The target was an archaeal cold-shock DNA-binding domain-containing protein (CspA).

Target sequence: MPQGTVKWFNRVKGFGFIEKEDGNDVFVHKSDVSGTIDEGDEVEYELGESPDGRACATNVSKVE

Starting nanobody sequence: QVQLVESGGGVVQPGRSLRLSCAASGFISRFIIMGWYRQAPGKQRELVASIFTPSGYTNYADSVKGRFTISRDNSKNTMYLQMNSLKPEDTAVYYCATDDYSGGKVSEYWGQGTQVTVSS

Folding the sequences together gives this model.
């Protein structure tokens, strides 16, 4: 599974961004996260596509 | 630059309904979050309702669940807040806001606010 670093995550708004290894960002919604994530956490994820056609991160979990 | 204009506020009796509108103008990008916030005098601004636009997930403050409904009309770049069963504690200035993310930075855009007053 691809790995990336949480760039930031806003718990109130329920979304954030993961910096992929290629340096580009992909958004993540809290509904696609297992457990909790915060800025600086290393995560595993899968790339998916949101209903509006944007790339998004799915099956996101912290690497421990 | 993005401008947000709220409308639909007013003075109503408890138990009545109001519908707020928020129209976005200017350069329109693909926002990440659109939402409604409110601030009563002497209190901190609080989230009332939001839409995560990529998926359409909605989020509500506990105090308004079951009474308020957020929605949007993508064709008009307009967001709505249907406020039913209004209570005096809903009295506040209501702001619409959007978040955009570009170049590693979150940019927030806010409307000027519309007053909602619920009193008998």
């Amino acid at each position: 599974m691809p790995q990336g670093t949480v760039k930031w995550f806003n718990r109130v708004k329920g979304f954030g961004f993961i910096e992929k290894e290629d340096g580009n960002d992909v958004f993540v919604h809290k509904s696609d996260v297992s457990g909790t994530i915060d800025e600086g956490d290393e995560v595993e994820y899968e790339l998916g596509e949101s209903p509006d056609g944007r790339a998004c991160a799915t099956n996101v979990s912290k690497v421990e | 630059q993005v401008q947000l204009v709220e409308s639909g506020g007013g003075v109503v009796q408890p138990g009545r309904s109001l519908r707020l509108s928020c129209a976005a103008s200017g350069f329109i990008s693909r926002f990440i979050i659109m939402g409604w916030y409110r601030q009563a005098p002497g209190k901190q601004r609080e989230l009332v309702a939001s839409i995560f636009t990529p998926s359409g997930y909605t989020n509500y403050a506990d105090s308004v669940k079951g009474r308020f409904t957020i929605s949007r009309d993508n064709s008009k770049n307009t967001m709505y807040l249907q406020m039913n069963s209004l209570k005096p504690e809903d009295t506040a200035v209501y702001y619409c806001a959007t978040d955009d993310y570009s170049g590693g930075k979150v940019s927030e855009y806010w409307g000027q606010g519309t007053q909602v007053t619920v009193s008998s």

All structures and binding outcomes here were computed predictions, with no experimental measurements behind them.

## Design 1

The binder, numbered sequentially along its chain, received p.Ile32Asn in CDR1, p.Phe52Asn in CDR2 and p.Tyr101Trp in CDR3. The original residues had no assignable contacts, because the starting nanobody could not be placed reliably on the target. In silico, the design underperformed the parent sequence (the best so far, here the start) and was dropped. Its placement was also uncertain, so contacts could not explain the decline.

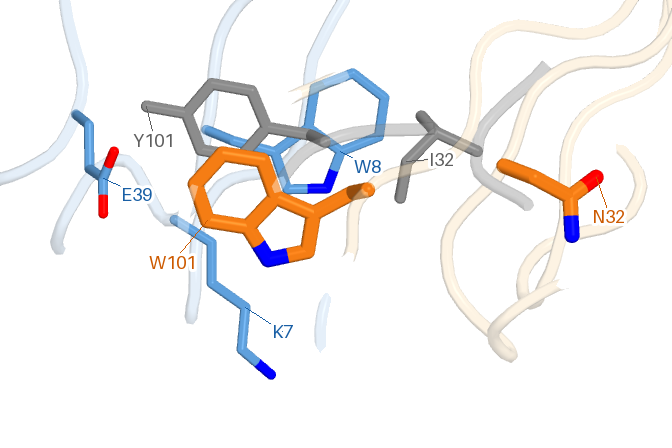
Binder mutations p.Tyr101Trp and p.Ile32Asn near target Lys7, Trp8 and Glu39, with the old binder overlaid on the new pose, old side chains in gray, new ones in orange and target residues in blue. The close-ups each come from a single predicted structure, whose polar contacts are dashed; the text follows the consensus of the predictions, so the two can differ.

## Design 2

In CDR3, p.Tyr101Glu traded an aromatic ring for an acid and p.Glu108Trp did the reverse, at positions with no established partners. This pair underperformed in silico and was not kept. No dependable binding mode emerged to show why.

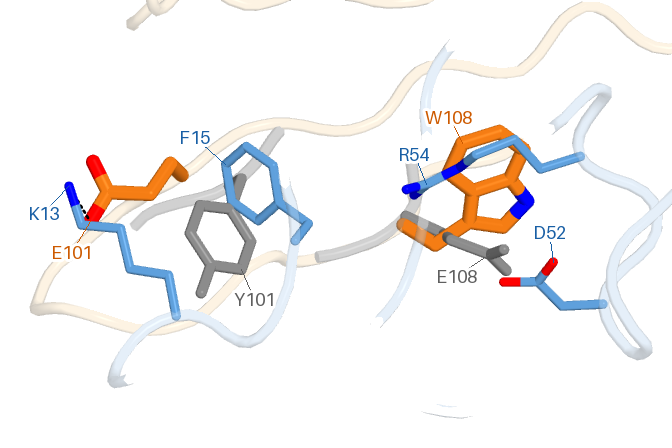
Mutations p.Tyr101Glu and p.Glu108Trp with target Lys13, Phe15, Asp52 and Arg54, the old binder overlaid on the new pose.

## Design 3

Three CDR2 residues with undefined contacts became aliphatic through p.Thr53Ile, p.Pro54Ala and p.Tyr57Ile. The computed result was about level with the parent sequence, which stayed. The complex remained uncertain, so the tie said little about these positions.

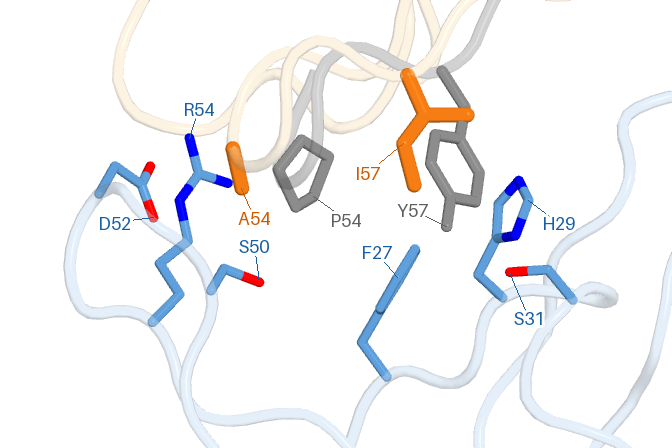
Mutations p.Pro54Ala and p.Tyr57Ile with target Phe27, His29, Ser31 and Arg54.

## Design 4

The CDR1 mutation p.Phe31Ile replaced a ring that had no known partner with a branched hydrophobic side chain. It made no appreciable difference in silico and was not carried forward. The binder still lacked a credible placement.

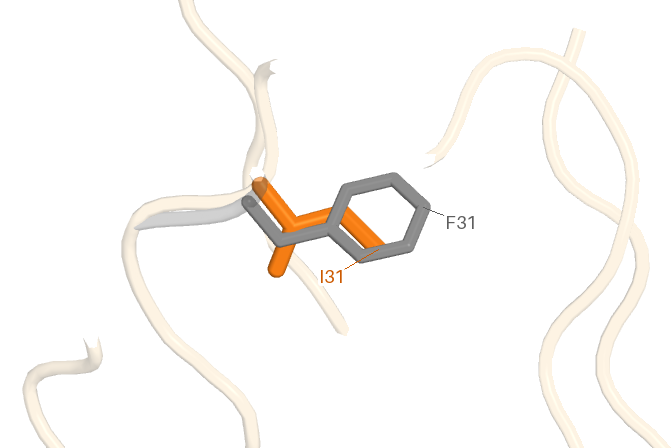
Mutation p.Phe31Ile, with no target residue near enough to draw.

## Design 5

Two small CDR2 hydroxyl residues, neither with defined contacts, were changed by p.Thr53Arg and p.Ser55Asn. The design roughly matched the parent sequence in silico and did not replace it. Binder Arg53 lay near target Arg54, while binder Asn55 only grazed target Asp32, Pro51 and Cys56. Neighboring positive charges and such marginal contacts probably offered little to gain.

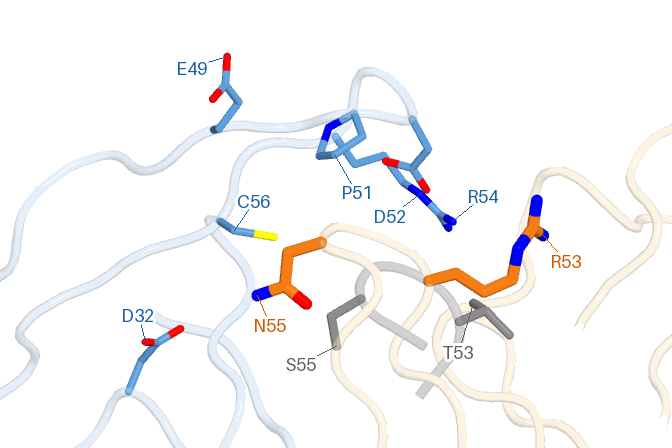
Mutations p.Thr53Arg and p.Ser55Asn with target Asp32, Pro51, Arg54 and Cys56.

## Design 6

In CDR3, p.Tyr101Ala removed a large ring and p.Gly104Ala added a methyl group, both at positions without reliable contacts. The design outperformed the parent sequence by a wide margin in silico, and both mutations were carried forward.

Binder Ala104 made backbone hydrogen bonds to target Trp8 and Asp25 and rested against Phe17 and Asp25, all on the target's strands. Binder Ala101 lightly brushed target Phe17. Less bulk at 101 and less flexibility at 104 may have let the loop settle on the sheet, although this design could not separate the two effects.

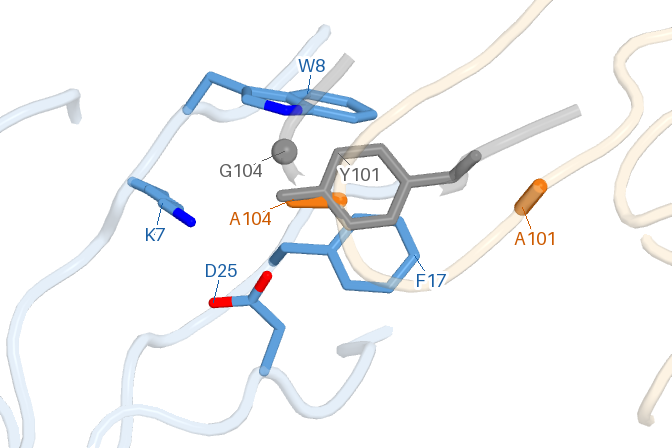
Mutations p.Gly104Ala and p.Tyr101Ala with target Lys7, Trp8, Phe17 and Asp25.

## Design 7

The mutation p.Ile33Leu reshaped a CDR1 side chain that lay against target Phe15. It outperformed in silico and joined the parent sequence. Leu33 kept that contact and also reached target Lys13, while binder Ala101 now sat firmly against target Phe17. Leucine branches farther from the backbone, which probably suited the surface formed by the phenyl ring and the lysine's hydrocarbon stem.

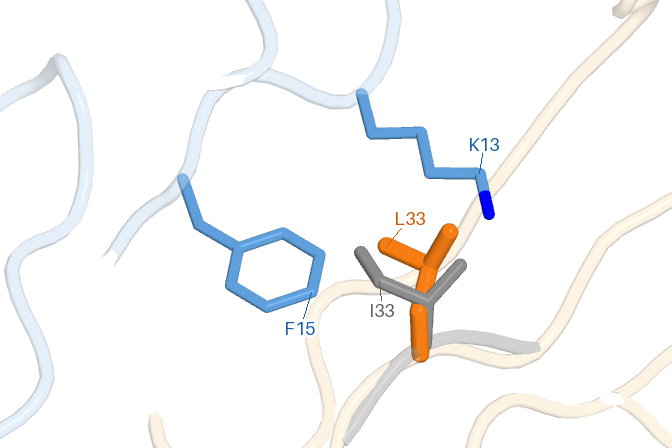
Mutation p.Ile33Leu with target Lys13 and Phe15.

## Design 8

This design combined p.Asp99Ile and p.Gly103Lys in CDR3. Binder Asp99 had formed a salt bridge with target Lys13, and Gly103 had skimmed target Phe17 and Asp25. The pair underperformed severely in silico and was discarded. The binder could no longer be placed with confidence, perhaps because of the lost charge pair, crowding at 103, or both.

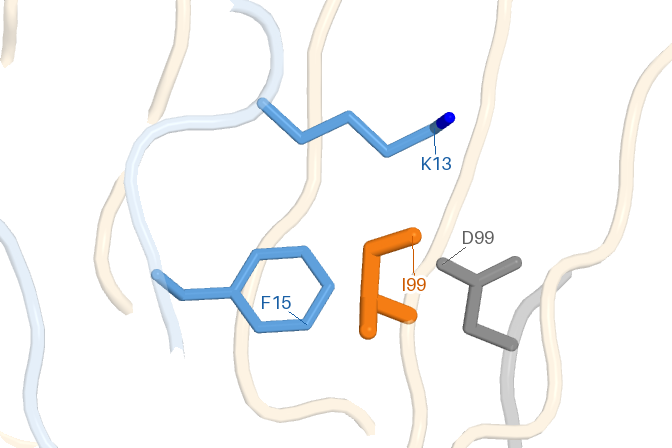
Mutation p.Asp99Ile with target Lys13 and Phe15.

## Design 9

The mutation p.Pro54Gly removed a CDR2 ring that had nestled against target Phe27 and Arg54, at a residue whose backbone hydrogen-bonded to that of target Asp52. In silico it underperformed heavily, so proline stayed.

Gly54 made only glancing contacts with target Ser50, Pro51, Asp52 and Arg54. Binder Ser55 lost its contact with target Pro51, although binder Ala104 gained one with target Lys7. Proline likely supplied both a nonpolar surface and a rigid loop shape.

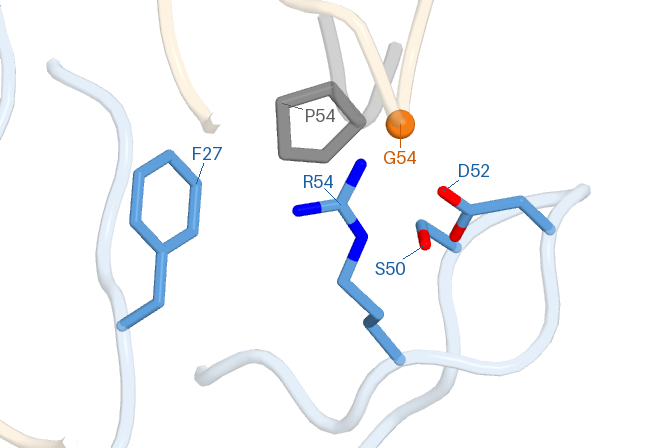
Mutation p.Pro54Gly with target Phe27, Ser50, Asp52 and Arg54.

## Design 10

Two starting residues returned through p.Leu33Ile and p.Ala104Gly. Leu33 had touched target Lys13 and Phe15, and Ala104 had engaged target Trp8, Phe17 and Asp25. The design greatly underperformed in silico and was set aside. Ile33 touched the same two target residues, but Gly104 retained only the backbone hydrogen bond to Trp8. The visible losses were thus at 104, though design 7 suggested that isoleucine also carried a cost.

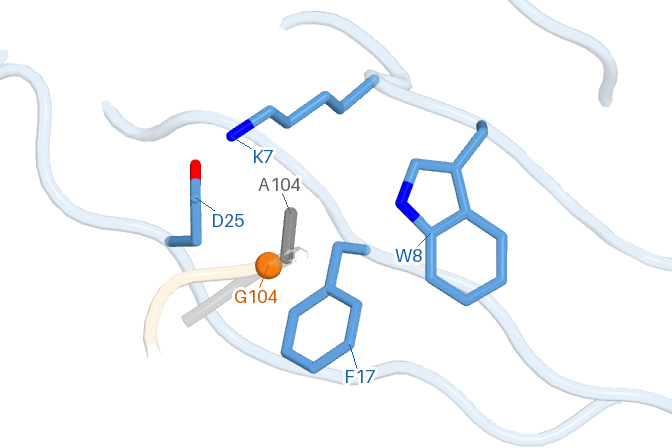
Mutation p.Ala104Gly with target Lys7, Trp8, Phe17 and Asp25.

## Design 11

Here p.Ala104Gly was made alone, at the CDR3 residue that bonded to target Trp8 and Asp25 and leaned on Phe17 and Asp25. The design underperformed in silico, and alanine was retained.

Gly104 again kept only the bond to Trp8, and new backbone hydrogen bonds from binder Ser29 and Arg30 to target Arg54 did not make up the difference. The methyl group apparently helped seat CDR3 on the sheet. The milder decline than in design 10 was consistent with a separate benefit from Leu33.

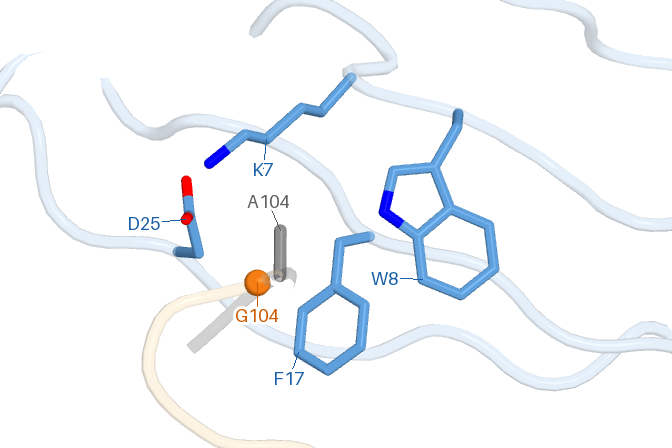
Mutation p.Ala104Gly beside target Lys7, Trp8, Phe17 and Asp25.

## Design 12

One side chain in each CDR was trimmed by p.Leu33Ala, p.Pro54Ala and p.Ala104Gly. On the target, the leucine had contacted Lys13 and Phe15, the proline Phe27, Asp52 and Arg54, and the alanine Trp8, Phe17 and Asp25. Underperforming sharply in silico, the design was dropped. It had no reliable binding mode, plausibly because all three loops lost nonpolar surface at once.

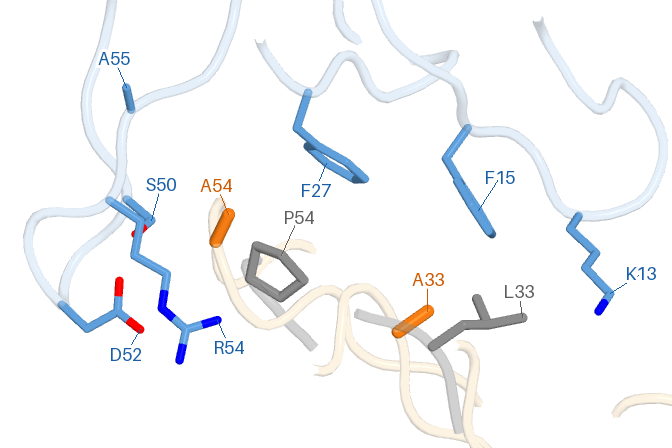
Mutations p.Pro54Ala and p.Leu33Ala with target Lys13, Phe15, Phe27 and Arg54.

## Design 13

The mutations were p.Ile32Val in CDR1 and p.Gly103Ile in CDR3. Ile32 had spanned target Phe15, Phe17 and Phe27, while Gly103 had just reached target Phe17 and Asp25. The design underperformed by a large margin in silico, leaving the parent sequence unchanged.

Val32 reached only target Phe15, Ile103 grazed target Asp25, and binder Ala104 no longer rested against that aspartate. Valine may have been too short to span the aromatic patch, and bulk at 103 may have displaced its neighbor.

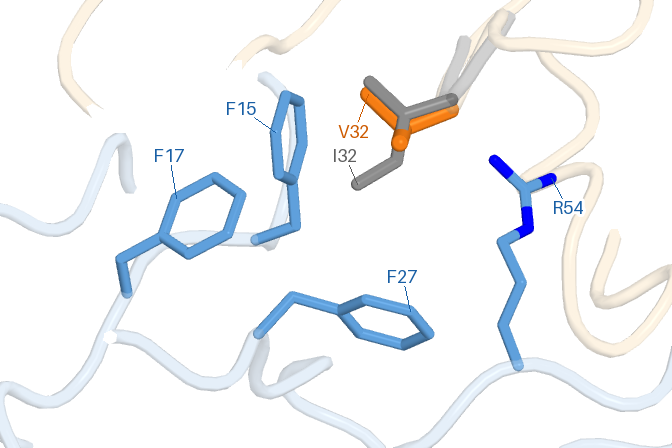
Mutation p.Ile32Val with target Phe15, Phe17, Phe27 and Arg54.

## Design 14

The single mutation p.Pro54Ala altered the CDR2 residue that met target Phe27 and Arg54 and bonded to the Asp52 backbone. It strongly underperformed in silico and was rejected. No trustworthy placement remained. Since neither alanine nor glycine could stand in, the proline ring itself appeared to matter. The same mutation had probably gone unnoticed in design 3 because there was no settled interface to lose.

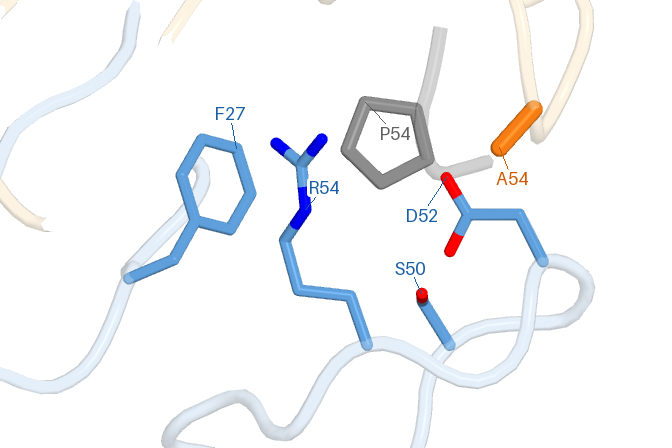
Mutation p.Pro54Ala with target Phe27, Ser50, Asp52 and Arg54.

## Design 15

This design brought together p.Phe31Ile, p.Pro54Ala and p.Ser55Thr. Phe31 had made a backbone hydrogen bond to target Arg54, Pro54 had engaged target Phe27, Asp52 and Arg54, and Ser55 had touched target Pro51. In silico the combination underperformed badly, and it was not kept. Its position on the target was uncertain. Losing proline could have been enough to cause this, which left the other two mutations unjudged.

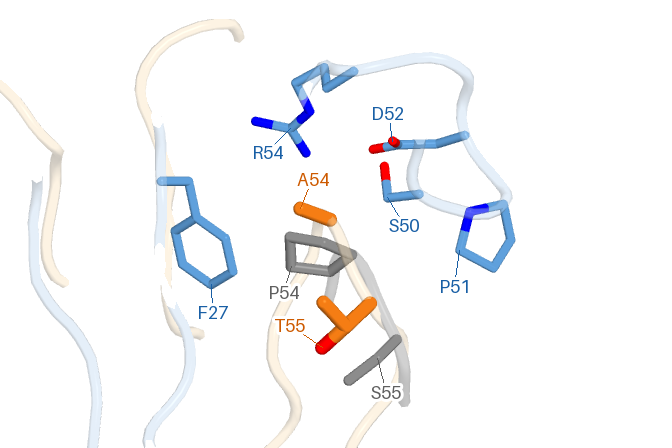
Mutations p.Pro54Ala and p.Ser55Thr with target Phe27, Pro51, Asp52 and Arg54.

## Design 16

The binder received p.Leu33Ile, p.Pro54Gly and p.Tyr57Arg. In CDR2, Tyr57 had lain along target His29, Lys30 and Ser31, and Pro54 against target Phe27 and Arg54, while CDR1 Leu33 had covered target Lys13 and Phe15. The parent sequence far outperformed this design in silico and was retained. The variant could not be positioned reliably. The mutations at 33 and 54 were each unfavorable in other comparisons, so the effect of arginine remained unclear.

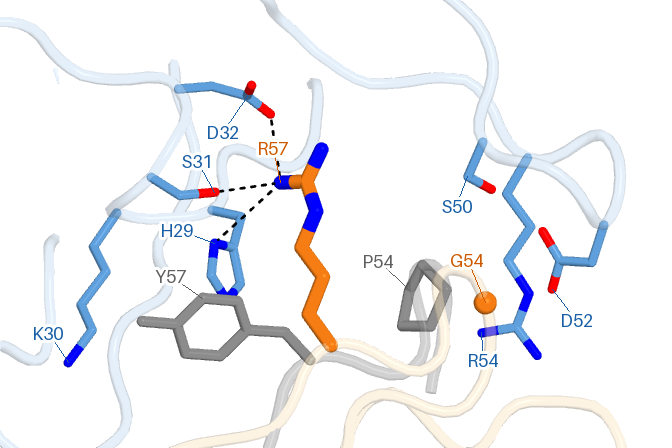
Mutations p.Tyr57Arg and p.Pro54Gly with target His29, Lys30, Ser31, Asp52 and Arg54.

## Design 17

Two CDR3 side chains grew through p.Ala104Leu and p.Val106Leu. Ala104 had engaged target Trp8, Phe17 and Asp25, and Val106 had leaned on target Trp8. The design underperformed steeply in silico and was discarded. It yielded no convincing complex. Leucine at 104 might have pushed the backbone away from its hydrogen-bond partners, but neither mutation was tested alone.

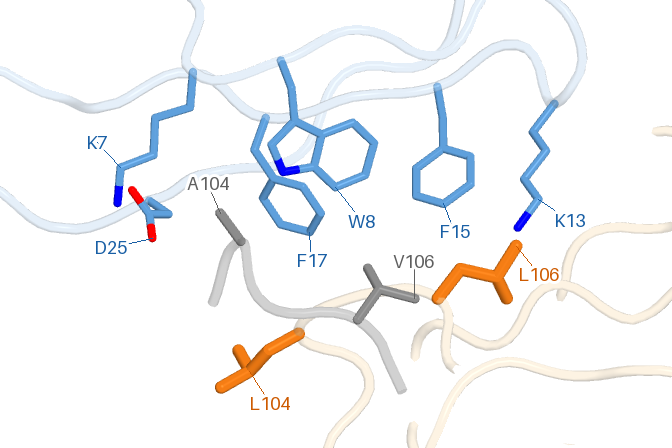
Mutations p.Val106Leu and p.Ala104Leu with target Trp8, Phe17 and Asp25, the variant overlaid on the earlier design's pose.

## Design 18

This design combined p.Phe31Ile and p.Ile32Leu in CDR1 with p.Ser55Asn in CDR2. Phe31 had made a backbone hydrogen bond to target Arg54, Ile32 had covered target Phe15, Phe17 and Phe27, and Ser55 had touched target Pro51. Together the mutations outperformed the parent sequence in silico, and all three were carried forward.

The new residues preserved those contacts, and Asn55 added a hydrogen bond to target His29. The longer reach of the amide was a plausible reason for the gain, but a better fit of Leu32 or Ile31 could also have contributed.

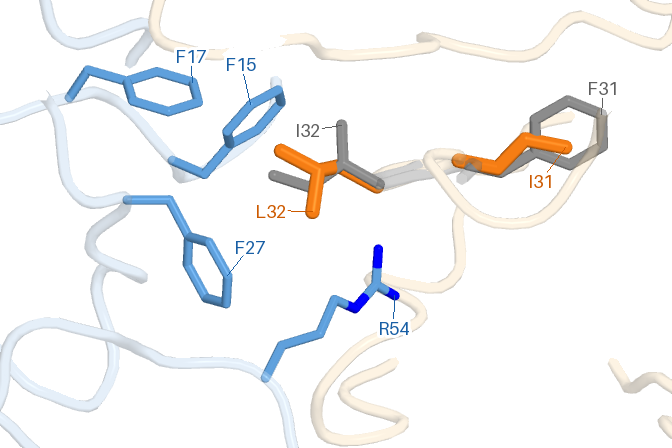
Mutations p.Ile32Leu and p.Phe31Ile with target Phe15, Phe17, Phe27 and Arg54.

## Design 19

The mutation p.Asp99Thr neutralized the CDR3 residue that lay against target Lys13 and formed a salt bridge with it. The design underperformed in silico, so aspartate stayed.

Thr99 hydrogen-bonded to target Lys13 and touched target Phe15, while binder Leu33 lost its own contact with that ring. Binder Ser29 gained a backbone hydrogen bond to target Arg54. As isoleucine at 99 had also been part of an unfavorable design, the lysine seemed best matched by a negative charge.

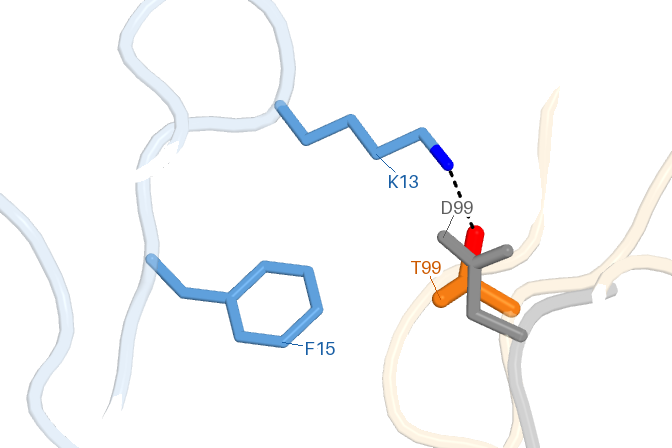
Mutation p.Asp99Thr with target Lys13 and Phe15.

## Final sequence

Design 18 was the best overall. It far outperformed the starting nanobody in silico and had a confidently predicted interface. It carried p.Phe31Ile, p.Ile32Leu, p.Ile33Leu, p.Ser55Asn, p.Tyr101Ala and p.Gly104Ala.

Final nanobody sequence: QVQLVESGGGVVQPGRSLRLSCAASGFISRILLMGWYRQAPGKQRELVASIFTPNGYTNYADSVKGRFTISRDNSKNTMYLQMNSLKPEDTAVYYCATDDASGAKVSEYWGQGTQVTVSS

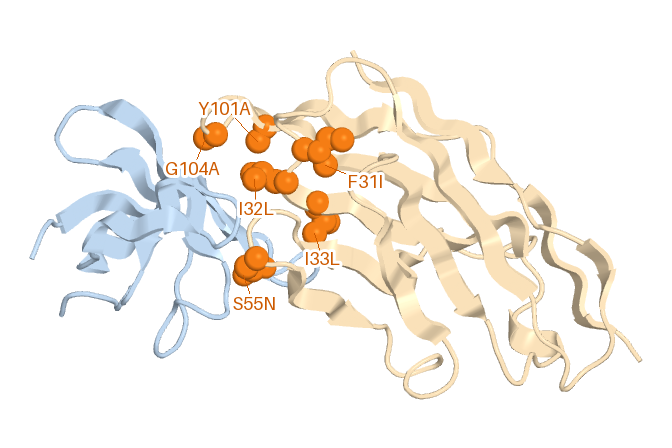
The whole final complex, with the target in pale blue, the binder in pale orange and side chains that differ from the start as orange spheres.

## What the predictions favored

The predictions favored nonpolar cover for the aromatic residues on the target's strands. Binder Leu32 spanned target Phe15, Phe17 and Phe27, Leu33 met target Lys13 and Phe15, and Phe52 met target Phe15, Phe27 and His29. Rigid Pro54 was strongly preferred beside target Phe27 and Arg54. In CDR3, small alanines at 101 and 104 fitted against target Phe17, with Ala104 making backbone hydrogen bonds to target Trp8 and Asp25. Binder Tyr57, Val106 and framework Leu47 extended the contact surface, although none was tested alone.

Polar partners completed the modelled interface. Acidic binder residues Asp99 and Glu108 paired with target Lys13, Asn55 hydrogen-bonded to target His29, and Thr53 and the backbone at 31 bonded to target Arg54.

The predictions argued against replacing Pro54, neutralizing Asp99, or returning to isoleucine at 33 or glycine at 104. More tentatively, because the mutations came in combinations, they disfavored a shorter side chain at 32 and bulkier ones at 101, 103, 104 and 106.